Student: How does a binder grip a site that mixes greasy side chains, lysines and exposed loop backbone? That is the problem posed by this bacterial TfoX N-terminal domain-containing protein.

The target is: MPRKPAGKSTLKSNRTSVRKSAPAPDRKSDGFTEFVLDQLAEVRGVTCRAMFGGYGLYQNATFFGIIHRGRLYFKTDERTRTAYVARGMKPFRPNSKQTLKSYYEVPVEVIEDAEQLVTWATQASA

The starting nanobody is: EVQLVESGGGLVQPGGSLRLSCAASGFTSSLDVMGWFRQAPGQEREFVALIRLSSGSTDYSDSAKGRFTISRDNAKNTVYLQMNSLKPEDTGVYFCAATKDDTDFTSKDLFDYWGQGTQVTVSS

Structure prediction before any mutation:
């Protein structure tokens, strides 16, 4: 599992997987990130940008997701959050003191099913 | 739904002071962070200051640190930005922003609610 990338201020990716038009800088020695982007290949305009210890996911200009320490989190609202909670998913906690209550972990069974992942990503970016 | 309304902008000479206010209304009990961003013409919106509503802890941009102070009046759901020693470089539209997400990230992308902005002009 990728642990902390080199430092907290920059981003670079060494085990780059060439995925179509993902222009974000990769420090990706991170096969999980490559897998997620491949699963979302049919969603036009998906890019990622380095963020503290991970990546932020955008669809065009809309920030909709976070990849952090091998886990994927999507933005939720009151309507969409129910499906995450029903599967026992929890909000993103970047550290022991902070919680991003709008972002919930995407279940592995959804990540592994590209059709479902695209559906959930589209809801998160809507 | 949350609505944010800024006030207190205006024209001031360099070295002067202004106090901006942001009144939050609606379903505000879910908010964790409020803050201020600013935008100069032709520039992207940039972070200025934030306050975490539960702890009261604050963060500032490098350009604001030492000159600006963010504070909150819990009784009124209002946050303030006291701006001292103003410089022409501080000119811009100042936006109040809020989010339900408690984070160290100062990115505008994590703030869901925005006011309309108030103009601050620092000119001799």
């Amino acid at each position: 599992m990728p642990r902390k990338p080199a430092g907290k201020s920059t981003l670079k990716s060494n085990r780059t997987s060439v995925r179509k038009s993902a222009p974000a800088p990769d420090r990706k020695s991170d096969g999980f990130t490559e897998f997620v982007l491949d699963q979302l290949a049919e969603v036009r305009g998906v890019t990622c940008r380095a963020m503290f210890g991970g990546y932020g996911l955008y669809q065009n200009a809309t920030f909709f997701g976070i990849i952090h320490r091998g886990r994927l989190y999507f933005k939720t609202d009151e309507r969409t959050r129910t499906a995450y909670v029903a599967r026992g998913m929890k909000p993103f906690r970047p550290n022991s003191k902070q919680t991003l209550k709008s972002y919930y972990e995407v279940p592995v069974e959804v990540i592994e099913d590209a059709e479902q992942l695209v559906t959930w990503a589209t809801q998160a970016s809507a | 739904e949350v609505q944010l309304v800024e006030s207190g902008g205006g024209l001031v000479q360099p070295g002067g002071s202004l106090r901006l206010s942001c009144a939050a209304s609606g379903f505000t009990s879910s908010l964790d962070v409020m803050g201020w961003f600013r935008q100069a013409p032709g520039q992207e919106r940039e972070f200025v200051a934030l306050i975490r509503l539960s702890s009261g802890s604050t963060d500032y941009s490098d350009s604001a640190k030492g000159r600006f102070t963010i504070s909150r009046d819990n009784a009124k759901n209002t946050v303030y930005l006291q701006m001292n020693s103003l410089k022409p470089e501080d000119t811009g539209v100042y936006f109040c922003a809020a989010t339900k997400d408690d984070t160290d990230f100062t990115s505008k992308d994590l703030f869901d609610y925005w006011g309309q902005g108030t103009q601050v002009t620092v000119s001799s």

Tutor: Each kind of surface calls for different chemistry. All structures and binding effects here are predicted rather than measured. Numbering runs sequentially along each chain, not by an antibody scheme.

Student: The first trial is D104T/S107H, in the binder's CDR3. Asp104 hydrogen-bonds to target Gln98, while Ser107 has no steady partner. What happens?

Tutor: It scores above the start and becomes the running best. Thr104 keeps a hydrogen bond to Gln98, and His107 settles against target Met51 and Phe52. Binder Phe105 and Leu110 also reach target Pro94 and Phe52, respectively. Covering more nonpolar surface probably helps, though neither swap is isolated.

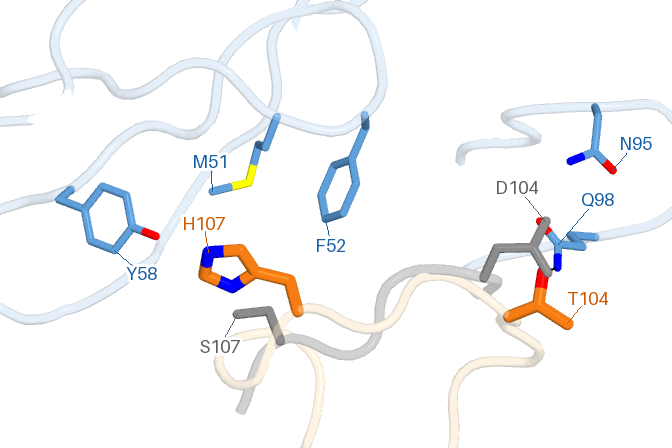
D104T/S107H near target Met51, Phe52 and Gln98, with old side chains gray, new ones orange and target residues blue. The close-ups each come from a single predicted structure, whose polar contacts are dashed; the text counts only contacts that most of the models share.

Student: What about D109M? Asp109 hydrogen-bonds to target Tyr58 and lies against that ring and Phe63.

Tutor: It scores far below the running best, with no reliable placement on the target. Methionine might seem suited to aromatic neighbours, but it is longer and probably cannot replace the hydrogen bond.

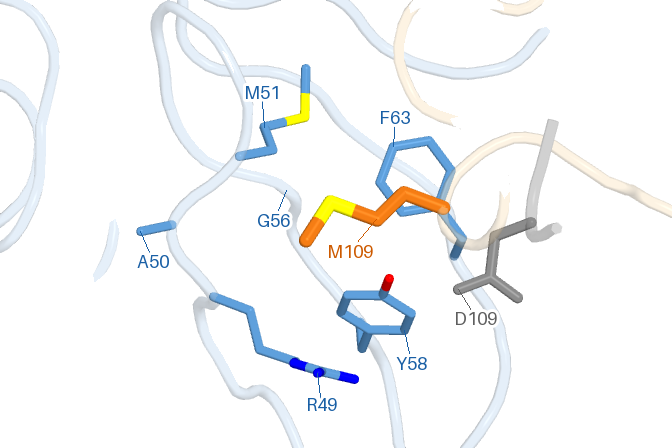
D109M beside target Met51, Tyr58 and Phe63.

Student: And D102N/T104H? Asp102 pairs its backbone with that of target Thr99, and Thr104 bonds to target Gln98.

Tutor: The pair comes out behind in the prediction. Asn102 preserves the backbone pairing, while His104 touches Gln98 without a hydrogen bond. Losing that bond or the negative charge could be responsible.

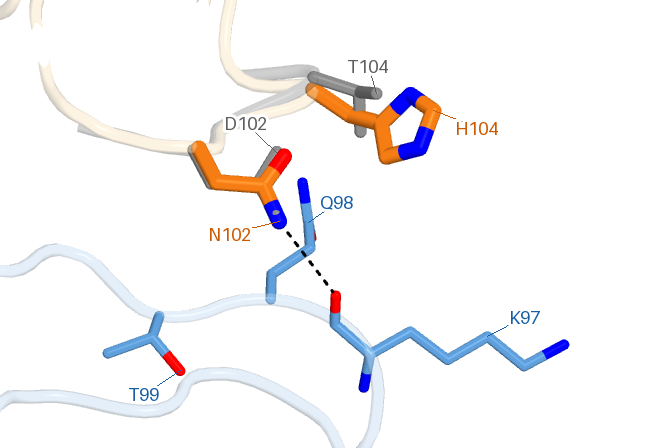
D102N/T104H along target Lys97, Gln98 and Thr99.

Student: D32I/D109S changes CDR1's Asp32, which forms a salt bridge with target Lys101, and the aspartate bonded to target Tyr58.

Tutor: That falls far behind, and the model finds no convincing complex. Isoleucine cannot pair with lysine, and serine may be too short to reach the tyrosine. Either could matter.

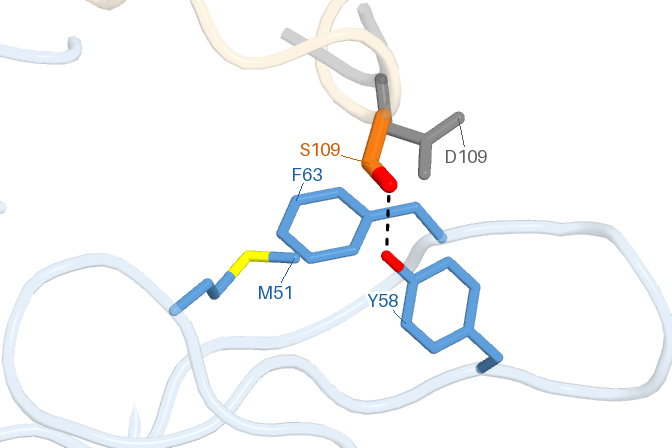
D109S facing target Met51, Tyr58 and Phe63.

Student: How does V33T/H107F fare? Val33 in CDR1 has no lasting target contact, and His107 rests on target Met51 and Phe52.

Tutor: It comes out ahead in the prediction, so both swaps carry forward. Phe107 covers the same two residues, and Thr33 gains no partner. The contacts don't reveal which swap helps.

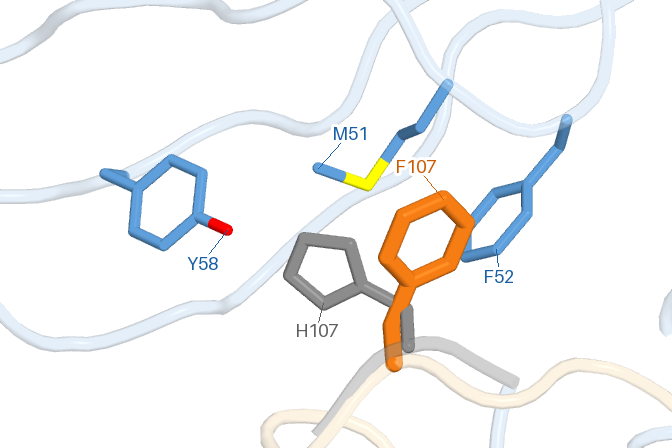
H107F against target Met51, Phe52 and Tyr58.

Student: D102Q/D112K alters the backbone partner of target Thr99 and the aspartate that forms a salt bridge with target Lys75.

Tutor: This scores far below the running best. Gln102 keeps the backbone bond, but the salt bridge disappears, as does a hydrogen bond from Arg52, in the binder's CDR2, to target Lys97's backbone. Placing one lysine near another plausibly turns attraction into repulsion.

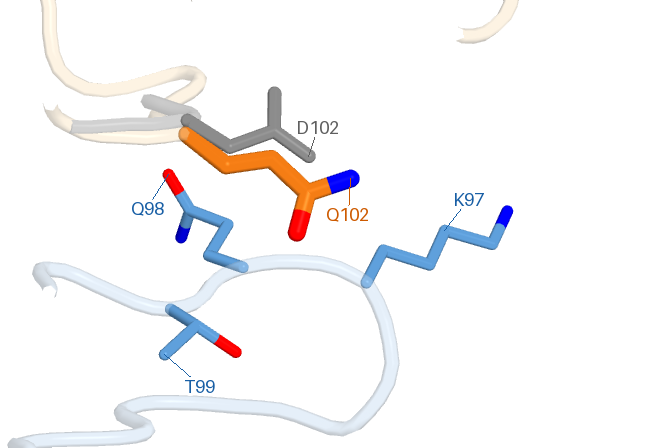
D102Q beside target Lys97, Gln98 and Thr99.

Student: What of T104H/F105R? Thr104 bonds to target Gln98 through side chain and backbone, and Phe105 nestles against target Phe52 and Pro94.

Tutor: It comes out far behind, without a dependable binding geometry. Arginine brings charge to a nonpolar patch, a likely cost, though His104 also appeared in an earlier losing pair.

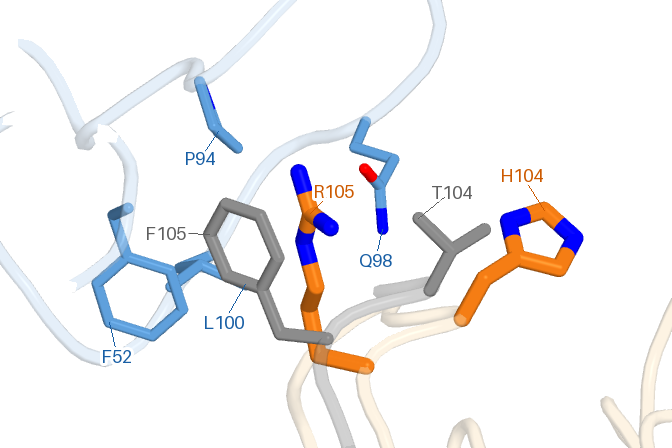
T104H/F105R near target Phe52, Pro94 and Gln98.

Student: F107H returns histidine to the spot where phenylalanine touches target Met51 and Phe52. How does that compare?

Tutor: It scores above the running best and replaces it. His107 touches the same residues; perhaps a smaller, more polar ring suits a partly exposed position. The design now differs from the first trial's only by V33T, which points to Thr33 as a benefit, although no contact explains it.

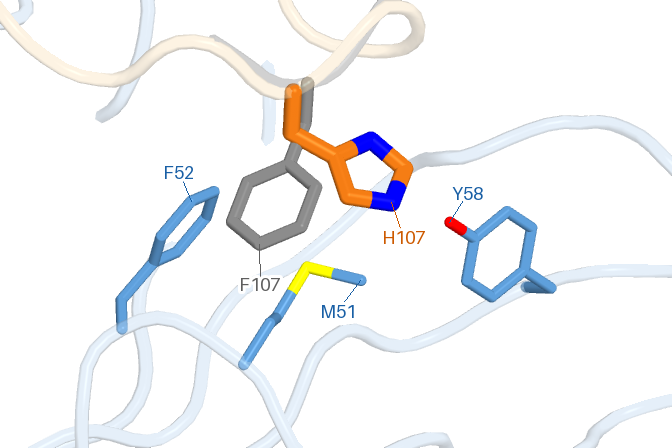
F107H beside target Met51, Phe52 and Tyr58.

Student: Take D32Q/D101Y. Asp32 pairs with target Lys101. Asp101 touches target Leu100 and hydrogen-bonds to the backbone of Lys101 and Ser102, plus the Ser102 side chain.

Tutor: The prediction puts it far behind, with no trustworthy pose. A small carboxylate can gather several hydrogen bonds from one loop, which bulky tyrosine probably cannot. Glutamine also gives up the charge pairing.

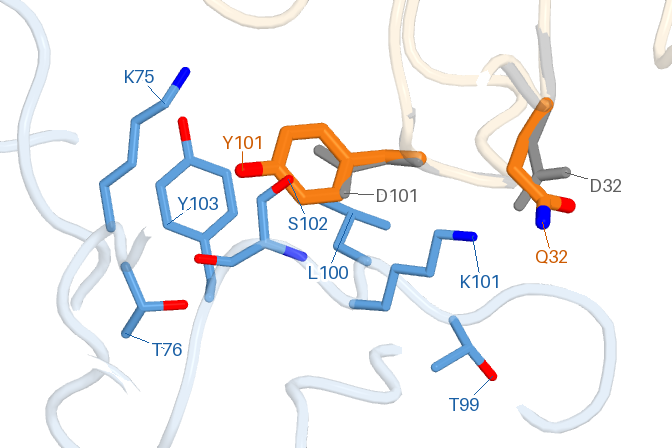
D32Q/D101Y laid onto the earlier design's pose, near target Leu100, Lys101 and Ser102.

Student: And T103F/H107S? Thr103 bonds to target Gln98 and touches Leu100, while His107 covers target Met51 and Phe52.

Tutor: It scores far below the running best. Phe103 still meets Leu100 but loses the hydrogen bond, and Ser107 makes no steady contact. Binder Thr104 and Phe105 each lose a contact with Gln98 too, so the cost may be spread over both patches.

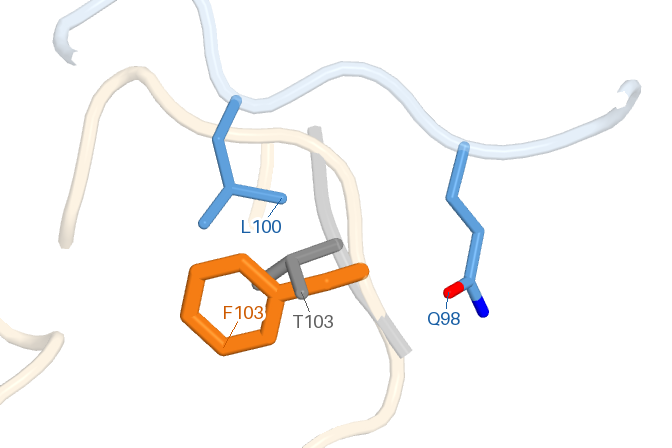
T103F next to target Gln98 and Leu100.

Student: D101E/L110K changes the aspartate holding the target's Lys101–Ser102 backbone and the leucine lying among target Phe52, Phe63, Leu100 and Tyr103.

Tutor: That lands far behind, and its placement is uncertain. Burying lysine in such a hydrophobic cluster is probably costly, and glutamate's extra carbon may misalign the hydrogen bonds.

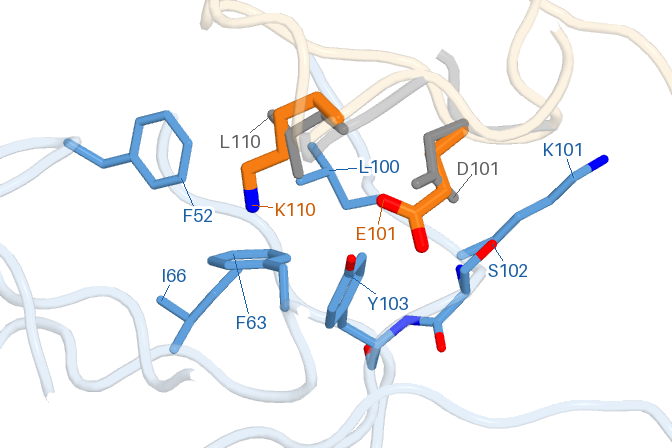
D101E/L110K overlaid on the earlier design's pose, with target Phe52, Phe63, Ser102 and Tyr103.

Student: What happens with D102Y/F105V? Asp102 pairs with target Thr99's backbone, and Phe105 now touches target Phe52, Pro94 and Gln98.

Tutor: It scores far below, yielding no credible complex. Valine may be too small to span the patch, although tyrosine's bulk or the lost charge could contribute.

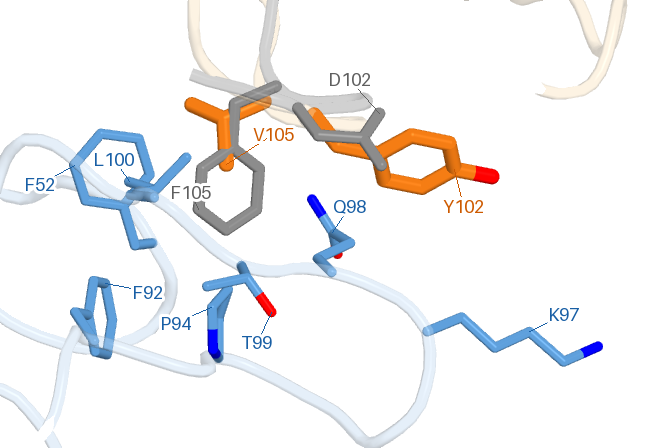
D102Y/F105V near target Phe52, Pro94 and Thr99.

Student: Then D102T/F105Y, at the same positions with the same original partners?

Tutor: This comes out behind in the prediction, by less. Both new residues keep those contacts, and Tyr105 adds a backbone hydrogen bond to target Gln98. However, binder Arg52 loses target Lys97, and binder Thr103 loses target Leu100. Keeping a ring may limit the damage, but an added bond need not mean a net gain.

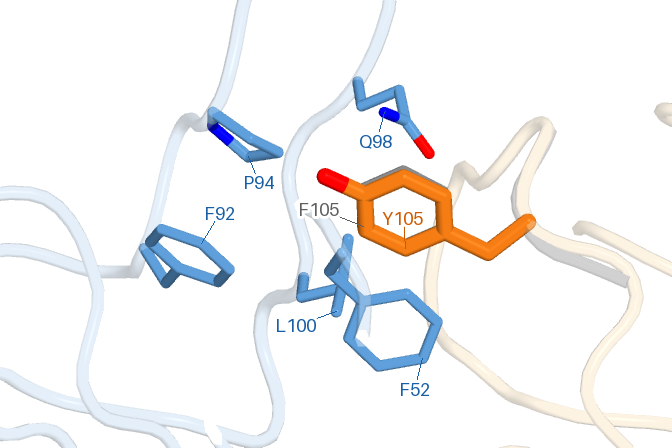
F105Y among target Phe52, Pro94 and Gln98.

Student: D101T/D112E swaps the aspartate bonded to the target's Lys101–Ser102 stretch and the one paired with target Lys75.

Tutor: It scores far below the running best, with no well-defined pose. Glutamate retains the charge but changes the reach, and threonine probably cannot reproduce Asp101's network. Their effects can't be separated here.

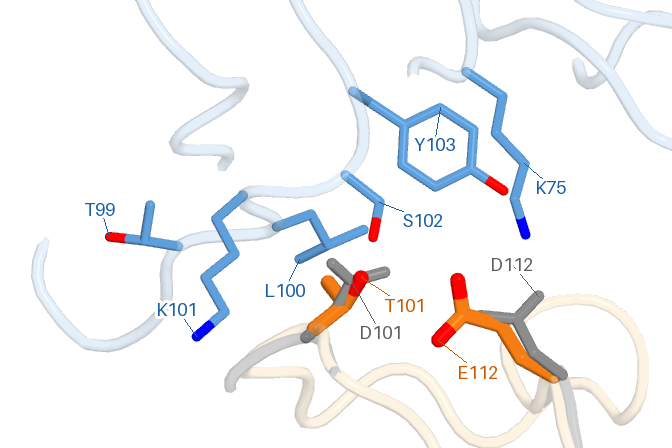
D101T/D112E laid onto the earlier design's pose, near target Lys75, Lys101 and Ser102.

Student: How about D102E/D109L? Asp102 meets target Thr99's backbone, and Asp109 meets target Tyr58 and Phe63.

Tutor: The pair comes out far behind and cannot be placed with confidence. Every tested replacement of Asp109 shares this result, suggesting that a short carboxylate suits Tyr58 better than a greasy chain or a small hydroxyl does.

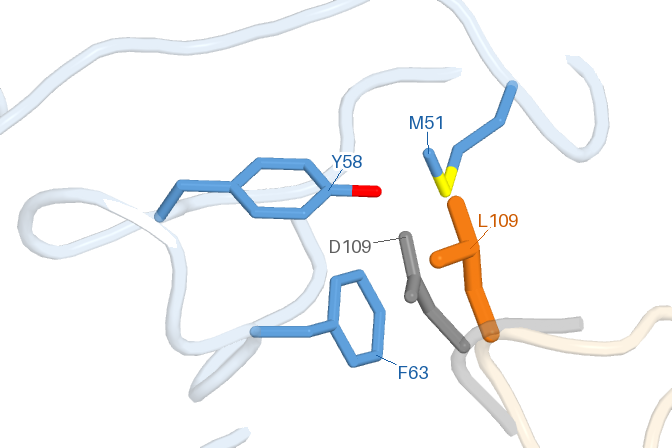
D109L superimposed on the earlier design's pose, beside target Met51, Tyr58 and Phe63.

Student: And T103M/T104S? Both threonines hydrogen-bond to target Gln98, and Thr103 also touches target Leu100.

Tutor: It scores far below the running best. Both new residues bond to Gln98 only through backbone, although Ser104 also leans on it and on target Pro94. Binder Arg52, Asp101 and Phe105 each lose a contact. The branched threonines may help hold CDR3 in shape.

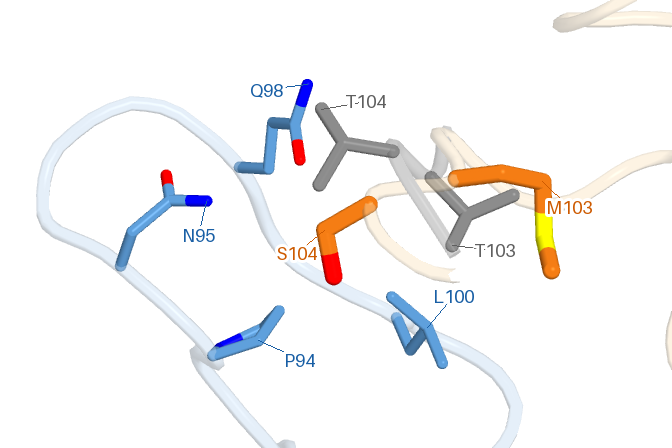
T103M/T104S with the old binder laid onto the new pose, near target Pro94, Gln98 and Leu100.

Student: Which design is best overall?

Tutor: The one carrying V33T/D104T/S107H, which scores far above the start in the prediction: EVQLVESGGGLVQPGGSLRLSCAASGFTSSLDTMGWFRQAPGQEREFVALIRLSSGSTDYSDSAKGRFTISRDNAKNTVYLQMNSLKPEDTGVYFCAATKDDTTFTHKDLFDYWGQGTQVTVSS

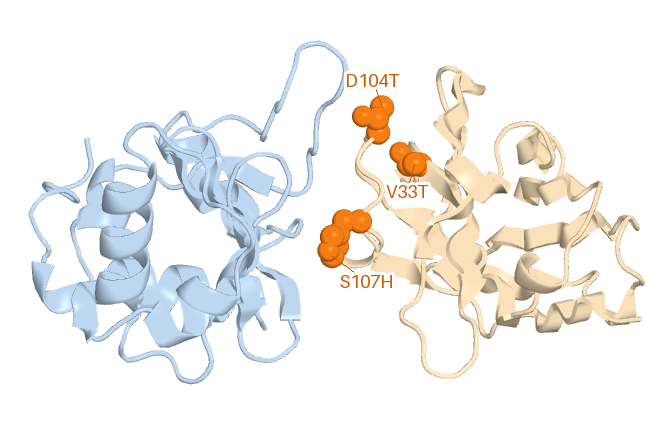
The final complex, with the target pale blue, the binder pale orange and the V33T/D104T/S107H side chains as orange spheres.

Student: So what does this target want from a binder?

Tutor: The predictions favor a CDR3 that combines nonpolar packing with short polar side chains. Binder Phe105 and Leu110 cover the hydrophobic surface around target Phe52, joined by a ring at 107, preferably histidine. Asp101 holds the target's Lys101–Ser102 backbone, Asp102 pairs with target Thr99's backbone, and Asp109 bonds to target Tyr58. Threonines at 103 and 104 engage target Gln98. Asp32 and Asp112 meet target Lys101 and Lys75, while Thr33 seems to help indirectly.

They disfavor replacing those aspartates, putting charge into the hydrophobic patch, or shrinking its covering rings. Most of that evidence comes from paired swaps, so the preferences for Asp109 over methionine and His107 over phenylalanine are the most directly supported.